The target was the small ribosomal subunit protein bS6 from Alphaproteobacteria.

Target sequence: MPNYEHVFICRQDLTSAQAETIAEEFKGTLIDNGGKVFGTEYWGLRSIAYRMNKNRKGHYFMFKSESNSKAVAEMERLMNIHEDIMRFLTIKVKEHADGDSIMMNNKSKDDEERV

Starting minibinder sequence: PSPLEKAKAEVEAVQEEAKKENGGILDEDQVKEIGDIMLKYLGMPPYPSSPALYMLKAQMELEQ

Predicted complex (target, then binder):
């Protein structure tokens, strides 16, 4: 099965616990449709720094998965209609990177995000 | 056309290829192509370590 990275952003007004519950639900959806999740990373509450909305933030999550396109499509369909999901994206990767992503090194330093 | 409009058009072309090949899911090579487009027209630096994060940031940059 192909390997994927999934990133999504939850609304800022959620607590981190609420956002984590949403992340668990989407991991469950992927697994229920035949996928496997190898890791989940919470990158913290980070700015979505654009033009006039530099104060906008969201809870960033990343999954590393091995899945099929059908399971990914179903998870993304549900993400697309979910009220608390601001953005999401899936990328097919050749292999998962070893260890934690660089984003884990600074997940508690939202204001030092480089853009 | 503006640099932003040029970047949008070229990124959309890569995304259309993904629709034909992978059900609309970009791969790392296509994210790298998009990275080159974003750098060329908008000066956006290459992605740090997550292709998914980079592409998400690129999309938000294009939406303005």
């Amino acid at each position: 099965m192909p390997n994927y990275e999934h990133v999504f952003i939850c609304r800022q007004d959620l607590t981190s616990a609420q956002a984590e519950t949403i992340a668990e639900e989407f991991k469950g959806t992927l697994i229920d449709n035949g996928g496997k999740v190898f890791g989940t990373e919470y990158w913290g509450l980070r700015s979505i720094a654009y033009r006039m909305n530099k104060n906008r933030k969201g809870h960033y999550f990343m999954f590393k998965s091995e899945s099929n396109s059908k399971a990914v499509a179903e998870m993304e369909r549900l993400m697309n209609i979910h009220e608390d999901i601001m953005r999401f994206l899936t990328i097919k990767v050749k292999e998962h990177a070893d260890g934690d992503s660089i984003m884990m090194n600074n997940k508690s330093k939202d204001d030092e995000e480089r853009v | 056309p503006s640099p932003l409009e040029k970047a949008k058009a070229e990124v959309e072309a890569v995304q259309e290829e993904a629709k034909k090949e992978n059900g609309g899911i970009l791969d790392e090579d296509q994210v790298k192509e998009i990275g080159d487009i974003m750098l060329k027209y908008l000066g956006m630096p290459p992605y740090p370590s997550s292709p998914a994060l980079y592409m998400l940031k690129a999309q938000m940059e294009l939406e303005q």

All structures and effects described here were computed, and none was measured by experiment.

The first step applied Lys57→Arg + Glu63→Arg to the binder's third helix, where the original residues formed salt bridges with target Glu113 and Arg87, respectively. Computed binding was essentially unchanged, and the starting design remained the current lead. Arg57 paired with target Glu112 instead, while Arg63 had no steady partner, suggesting that neither original bridge was essential.

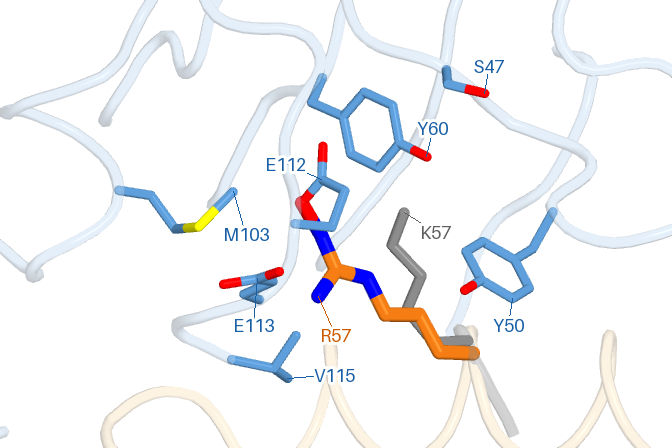
Lys57→Arg near target Glu112 and Glu113, with the old side chain in gray, the new one in orange and target residues in blue. Here and below, any dashes link polar atoms that lie close in one sampled model; the discussion ignores those that don't recur across predictions.

The second step was Ile25→Gln + Glu28→Lys. Binder Ile25, in a loop, lay against target Tyr4, Val72, Thr90, Ile91 and Lys92, while Glu28 touched Val93 and hydrogen-bonded to the backbone of Lys92 and Lys94. The modelled interaction got weaker. Gln25 kept only Tyr4 and Thr90, and Lys28 only Val93. Both the lost nonpolar packing and the lost hydrogen bonds could have contributed.

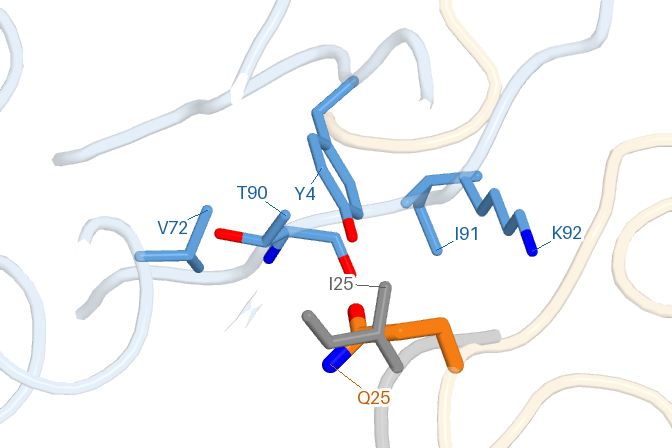
Ile25→Gln with target Tyr4, Val72, Thr90, Ile91 and Lys92.

Ser49→Gln + Leu53→Phe altered a loop residue touching target Ile102 and a helical residue resting on Trp43, Tyr60 and Met103. The predicted effect was neutral, and the pair was not kept. Both new residues retained those partners, so this largely aromatic patch apparently accepted a ring as readily as leucine.

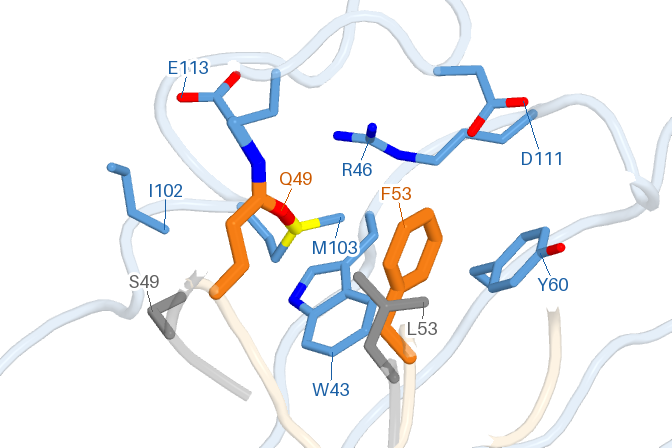
Leu53→Phe + Ser49→Gln near target Trp43, Tyr60, Ile102 and Met103.

In Leu56→Gly + Glu61→Gln, the binder's leucine had contacted target Ile9, Arg87 and Leu89, and its glutamate had only grazed Tyr50. Computed binding went down. Gly56 scarcely reached Leu89, and Gln61 had no stable contact. Glycine was the likelier cause, since it removes a hydrophobic side chain and tends to destabilize helices.

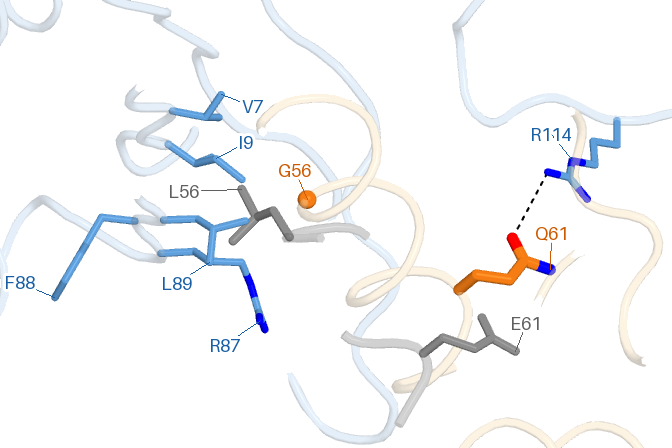
Leu56→Gly + Glu61→Gln with target Ile9, Arg87 and Leu89.

The fifth step, Asn22→Asp + Ser50→Pro, changed two binder loop residues. Asn22 had brushed target Lys92, and Ser50 had touched Trp43 and hydrogen-bonded to Glu5. The variant was level with the current lead by the score and was set aside. Asp22 formed a salt bridge with Lys92, while Pro50 traded the hydrogen bond for contact with Met103, so gains and losses may have cancelled.

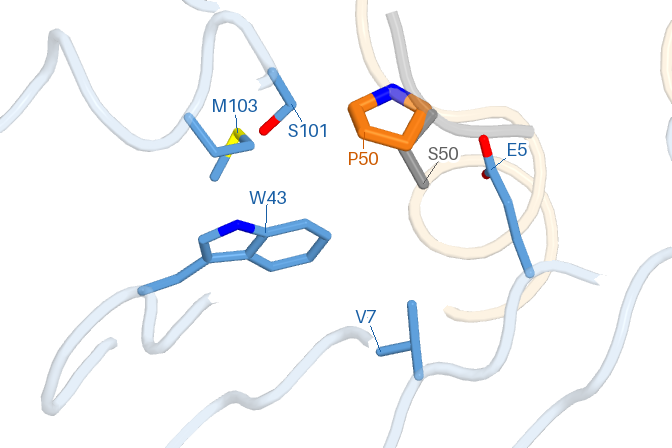
Ser50→Pro beside target Glu5, Trp43 and Met103.

Met55→Lys + Glu61→Asp replaced a binder methionine lying on target Leu89 and Ile91, along with the glutamate at the margin of Tyr50. A predicted loss followed. Lys55 kept both neighbours, and Asp61 gained hydrogen bonds to the backbone of target Tyr50 and Arg51, but binder Pro51 and Ala52 lost contact with Glu5. Placing a charge against two aliphatic side chains plausibly cost more than the new bonds returned.

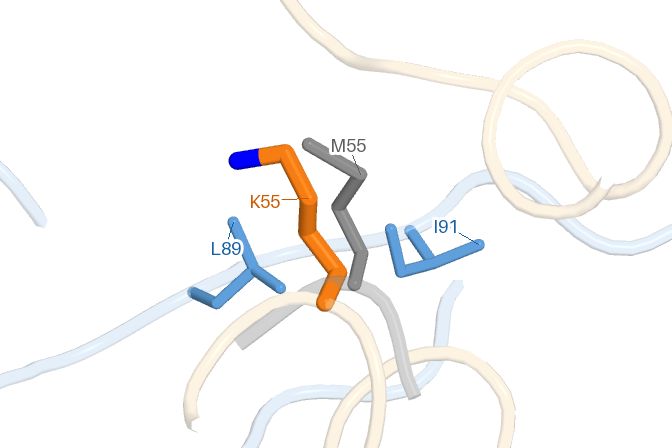
Met55→Lys against target Leu89 and Ile91.

Next came Asp29→Arg + Gln59→Ile, at binder positions that had formed a salt bridge with target Lys94 and lightly touched Leu89. Computed binding held steady, leaving the current lead in place. Arg29 found no lasting partner, whereas Ile59 settled against Leu89. Either the two changes offset each other or neither mattered much.

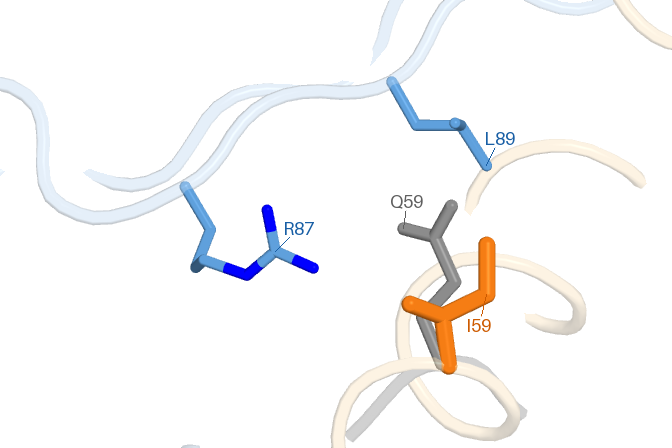
Gln59→Ile near target Arg87 and Leu89.

The eighth step was Leu26→Met + Asp27→Ala. Binder Leu26 rested on target Ile91 and shared a backbone hydrogen bond with Lys92, while Asp27 skimmed both residues. No clear predicted change resulted, and neither replacement was retained. Met26 lost the Ile91 contact but preserved the hydrogen bond, which may have been the more important feature, and Ala27 stayed peripheral.

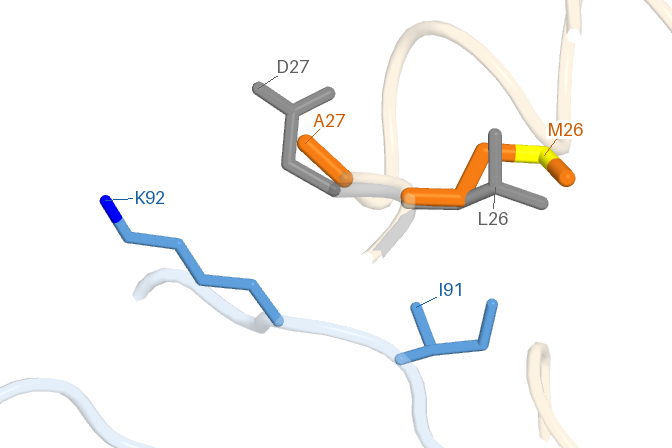
Leu26→Met + Asp27→Ala alongside target Ile91 and Lys92.

Ser50→Met + Glu61→Val revisited the binder serine that contacted target Glu5 and Trp43 and the glutamate that grazed Tyr50. The modelled interaction got stronger, and this variant became the current lead. Met50 spread over Trp43, Ser101, Ile102 and Met103, and the backbone of binder Ala52 now hydrogen-bonded to Glu5. Val61 had no steady contact. The long nonpolar methionine, reaching more target surface than serine or proline had, was the likelier source of the gain, although it was not tested alone.

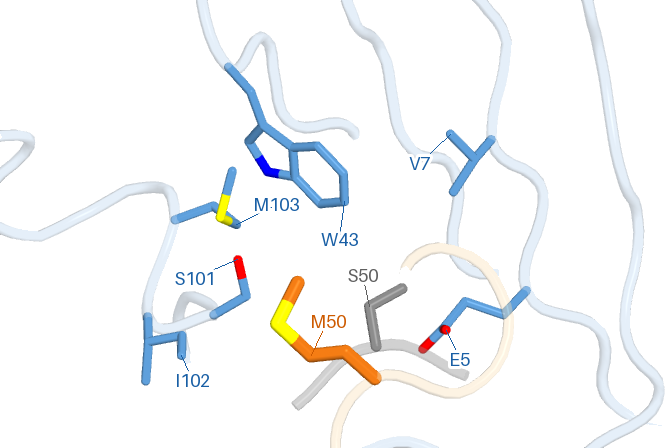
Ser50→Met among target Glu5, Trp43, Ser101, Ile102 and Met103.

The tenth step introduced Ile25→Gln + Pro51→Lys. Binder Ile25 now contacted target Tyr4, Val72, Thr90 and Ile91, and Pro51 touched Glu5 and Ile91. The predicted effect was negative. Gln25 again lost Ile91, and although Lys51 kept that residue and gained a backbone hydrogen bond to Glu5, binder Met50 parted from Ile102 and Met103. A second predicted loss involving Gln25 suggested that a polar amide suited this site poorly.

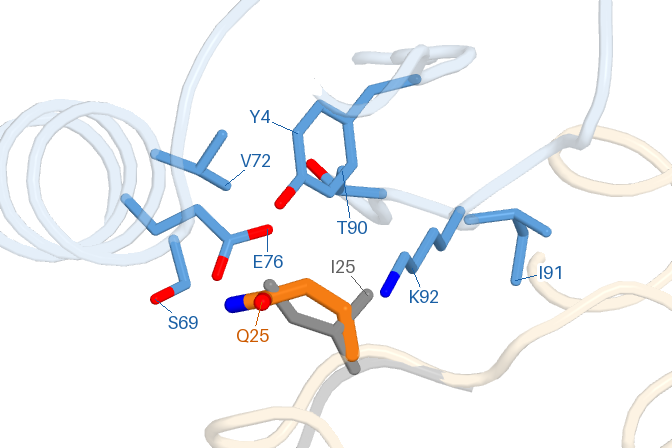
Ile25→Gln beside target Tyr4, Val72, Thr90 and Ile91.

Leu26→Glu + Leu56→Val exchanged two binder leucines, the first engaging target Ile91 and the Lys92 backbone, the second Ile9 and Arg87. Computed binding fell sharply. The binder adopted a different pose, in which neither new residue held a steady contact. A charge beside Ile91 and a shorter, β-branched residue in the helix may together have undermined two separate anchors.

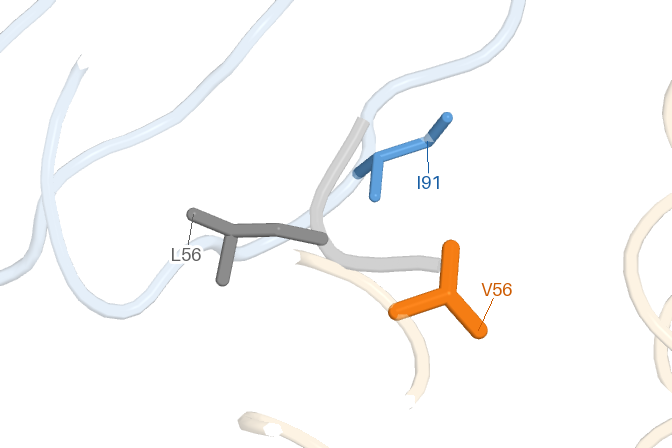
Leu56→Val with target Ile91, the earlier binder superimposed on the new pose.

In Asp27→Thr + Leu53→Pro, the binder's aspartate had lain at the fringe of target Ile91 and Lys92, and its leucine on Trp43 and Met103. The variant was inferior by the score. Thr27 gained packing against Lys92, but Pro53 kept only Trp43, and binder Ala52 lost both its packing and its hydrogen bond with Glu5. Proline, short and lacking an amide hydrogen, probably covered the patch poorly and disturbed the start of the helix.

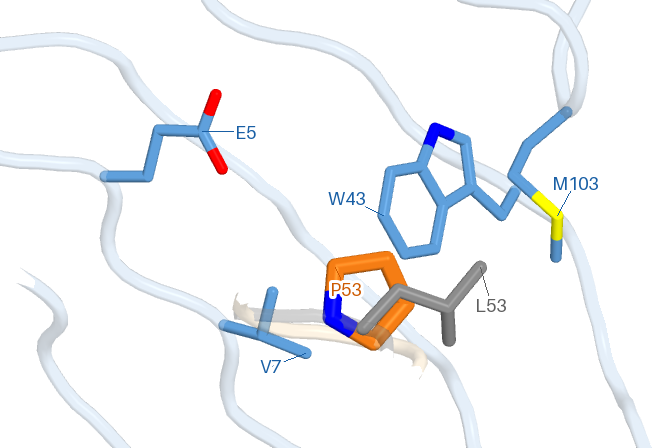
Leu53→Pro near target Glu5, Trp43 and Met103.

The thirteenth step, Glu28→Trp + Leu53→Arg, replaced the same leucine and the binder glutamate that ran along target Lys92, Val93 and Lys94. The modelled interaction weakened. Trp28 retained only the backbone bond to Lys92. Arg53 touched Trp43 and Tyr60 and formed a salt bridge with Glu113, but lost Met103. The new ion pair apparently could not offset the contacts surrendered at the two positions.

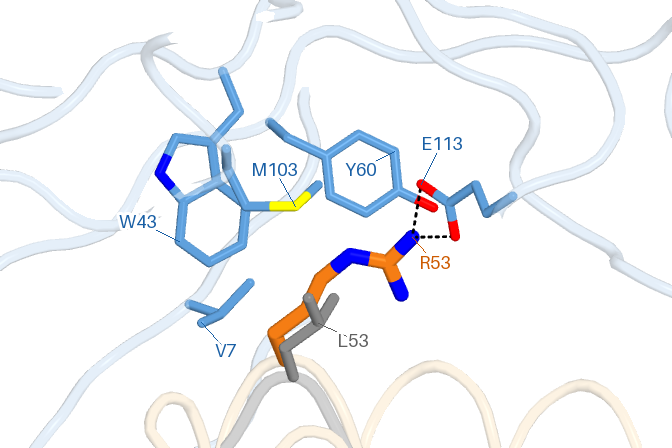
Leu53→Arg with target Trp43, Tyr60, Met103 and Glu113.

Lys8→Arg + Ser49→Lys involved a lysine in the binder's first helix with no steady target contact and a loop serine that now only brushed target Glu5. The predicted effect was positive, and both replacements entered the current lead. Arg8 remained out of contact and Lys49 still only brushed Glu5, so the contacts did not explain the gain.

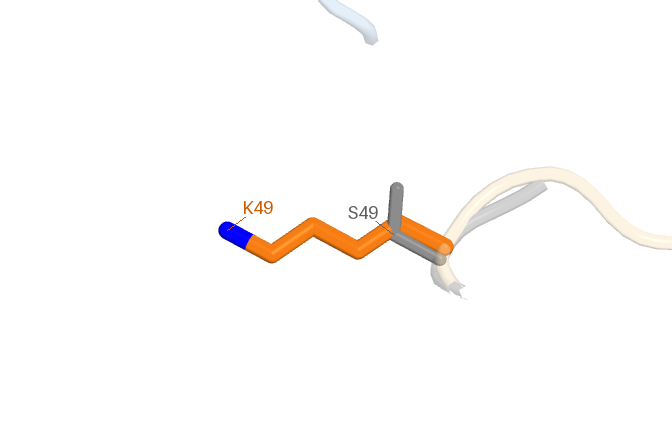
Ser49→Lys, with no target residue near enough to be drawn.

Asp29→Glu + Val61→Ala followed. In the current lead, binder Asp29 made marginal contact with target Lys94, and Val61 had come to rest on Tyr50. Computed binding declined. Glu29 had no stable partner, while Ala61 still touched Tyr50. Alanine may have covered less of the aromatic ring, though the contacts gave little evidence of a cause.

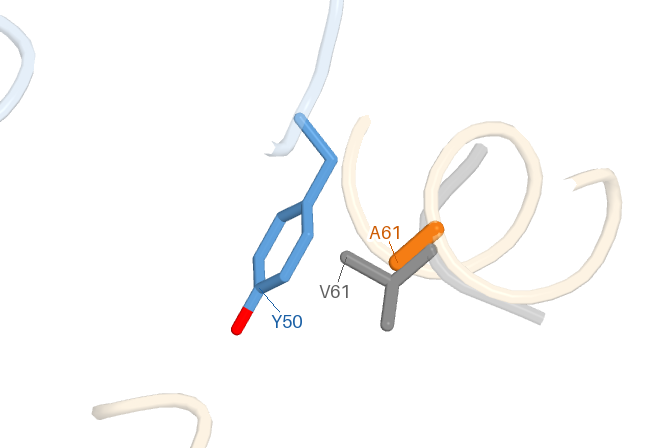
Val61→Ala beside target Tyr50.

The sixteenth step was Leu26→Phe + Leu53→Ala. Binder Leu26 still engaged target Ile91 and Lys92, and Leu53 spanned Trp43, Tyr60 and Met103. The result was a large predicted loss. Phe26 preserved both interactions, whereas Ala53 reached only Trp43, and the hydrogen bond from binder Ala52 to Glu5 disappeared. This pointed to position 53, where only leucine and phenylalanine had reached all three partners.

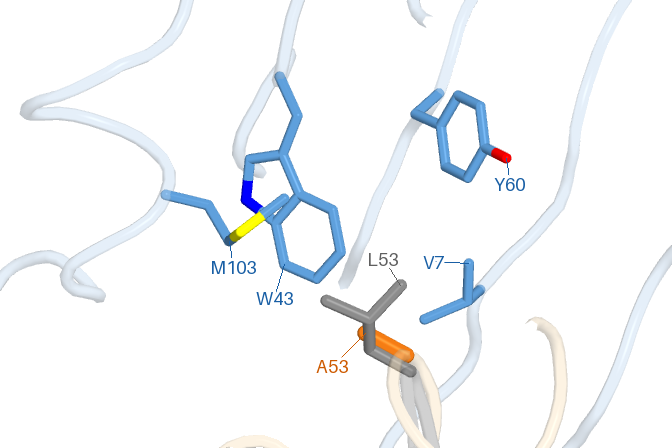
Leu53→Ala facing target Trp43, Tyr60 and Met103.

Ile25→Leu + Ala52→Met changed the binder isoleucine on target Tyr4, Val72, Thr90 and Ile91, and the alanine that sat against Glu5, Val7 and Ile91. The design was inferior to the current lead by the score. Leu25 lost Ile91. Met52 reached His6 and Leu89 but gave up Glu5 and its hydrogen bond, and binder Leu26 and Pro51 also lost Ile91. The bulkier residue at 52 may have pushed the binder away from the target's strands.

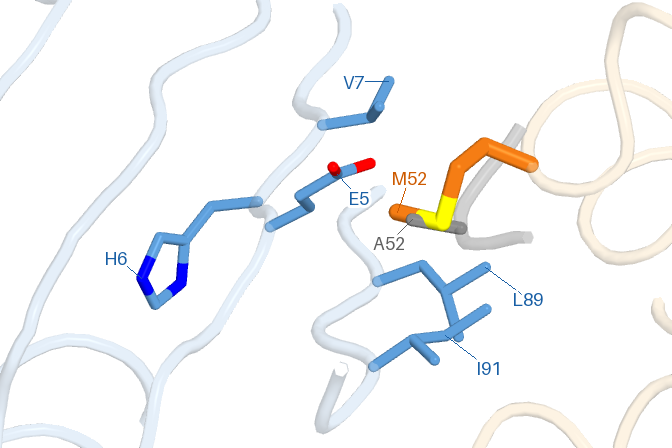
Ala52→Met with target Glu5, His6, Val7, Leu89 and Ile91.

In Pro51→His + Met60→Leu, the binder's proline had touched target Glu5 and Ile91, and its methionine Ile48 and Arg87. The modelled interaction was about as strong as before, and the pair was not adopted. His51 kept Ile91 and made a backbone hydrogen bond to Glu5, while Leu60 kept only Ile48, suggesting some latitude at both positions.

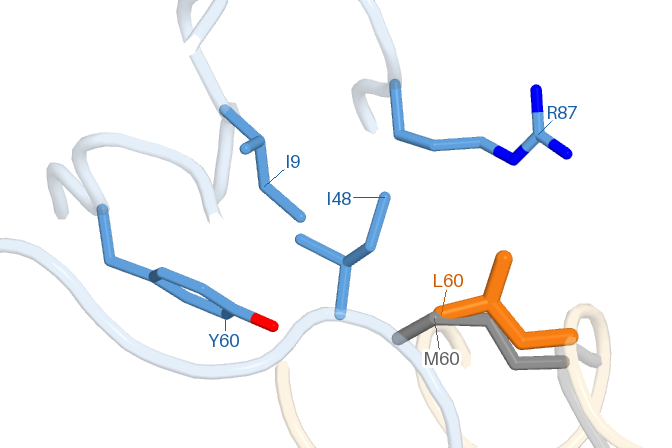
Met60→Leu near target Ile48 and Arg87.

The best design overall came from the fourteenth step and carried Lys8→Arg + Ser49→Lys + Ser50→Met + Glu61→Val. It was far superior to the starting design by the score, and its interface was predicted with confidence.

Final sequence: PSPLEKARAEVEAVQEEAKKENGGILDEDQVKEIGDIMLKYLGMPPYPKMPALYMLKAQMVLEQ

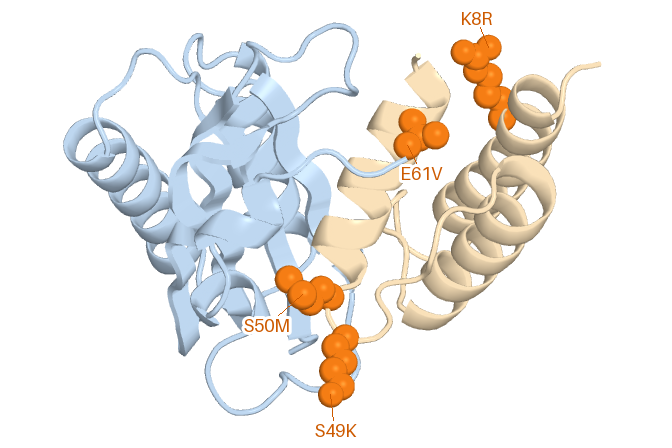
The final complex, with the target in pale blue, the binder in pale orange and side chains differing from the start as orange spheres.

Although every step changed two residues, leaving individual contributions inferred, the predictions favored a mainly hydrophobic interface in two parts. In one, binder Ile25, Leu26 and Val31 gathered around target Ile91, while Leu26 and Glu28 hydrogen-bonded to the backbone at Lys92 and Lys94. Isoleucine was preferred at 25, and a large nonpolar residue at 26. In the other, binder Met50 and a leucine or phenylalanine at 53 covered target Trp43 and Met103, a small Ala52 fitted against Glu5 and Val7, and Met55 and Leu56 lay over Leu89 and its neighbours. Nonpolar residues at 60 and 61 met target Ile48 and Tyr50.

The predictions argued against polar or charged replacements at binder positions 25, 26, 53 and 55, smaller residues at 53 or 56, added bulk at 52, and the loss of Glu28. Peripheral salt bridges came and went with little computed effect, so the models favored preserving close nonpolar packing and backbone hydrogen bonds over adding ion pairs.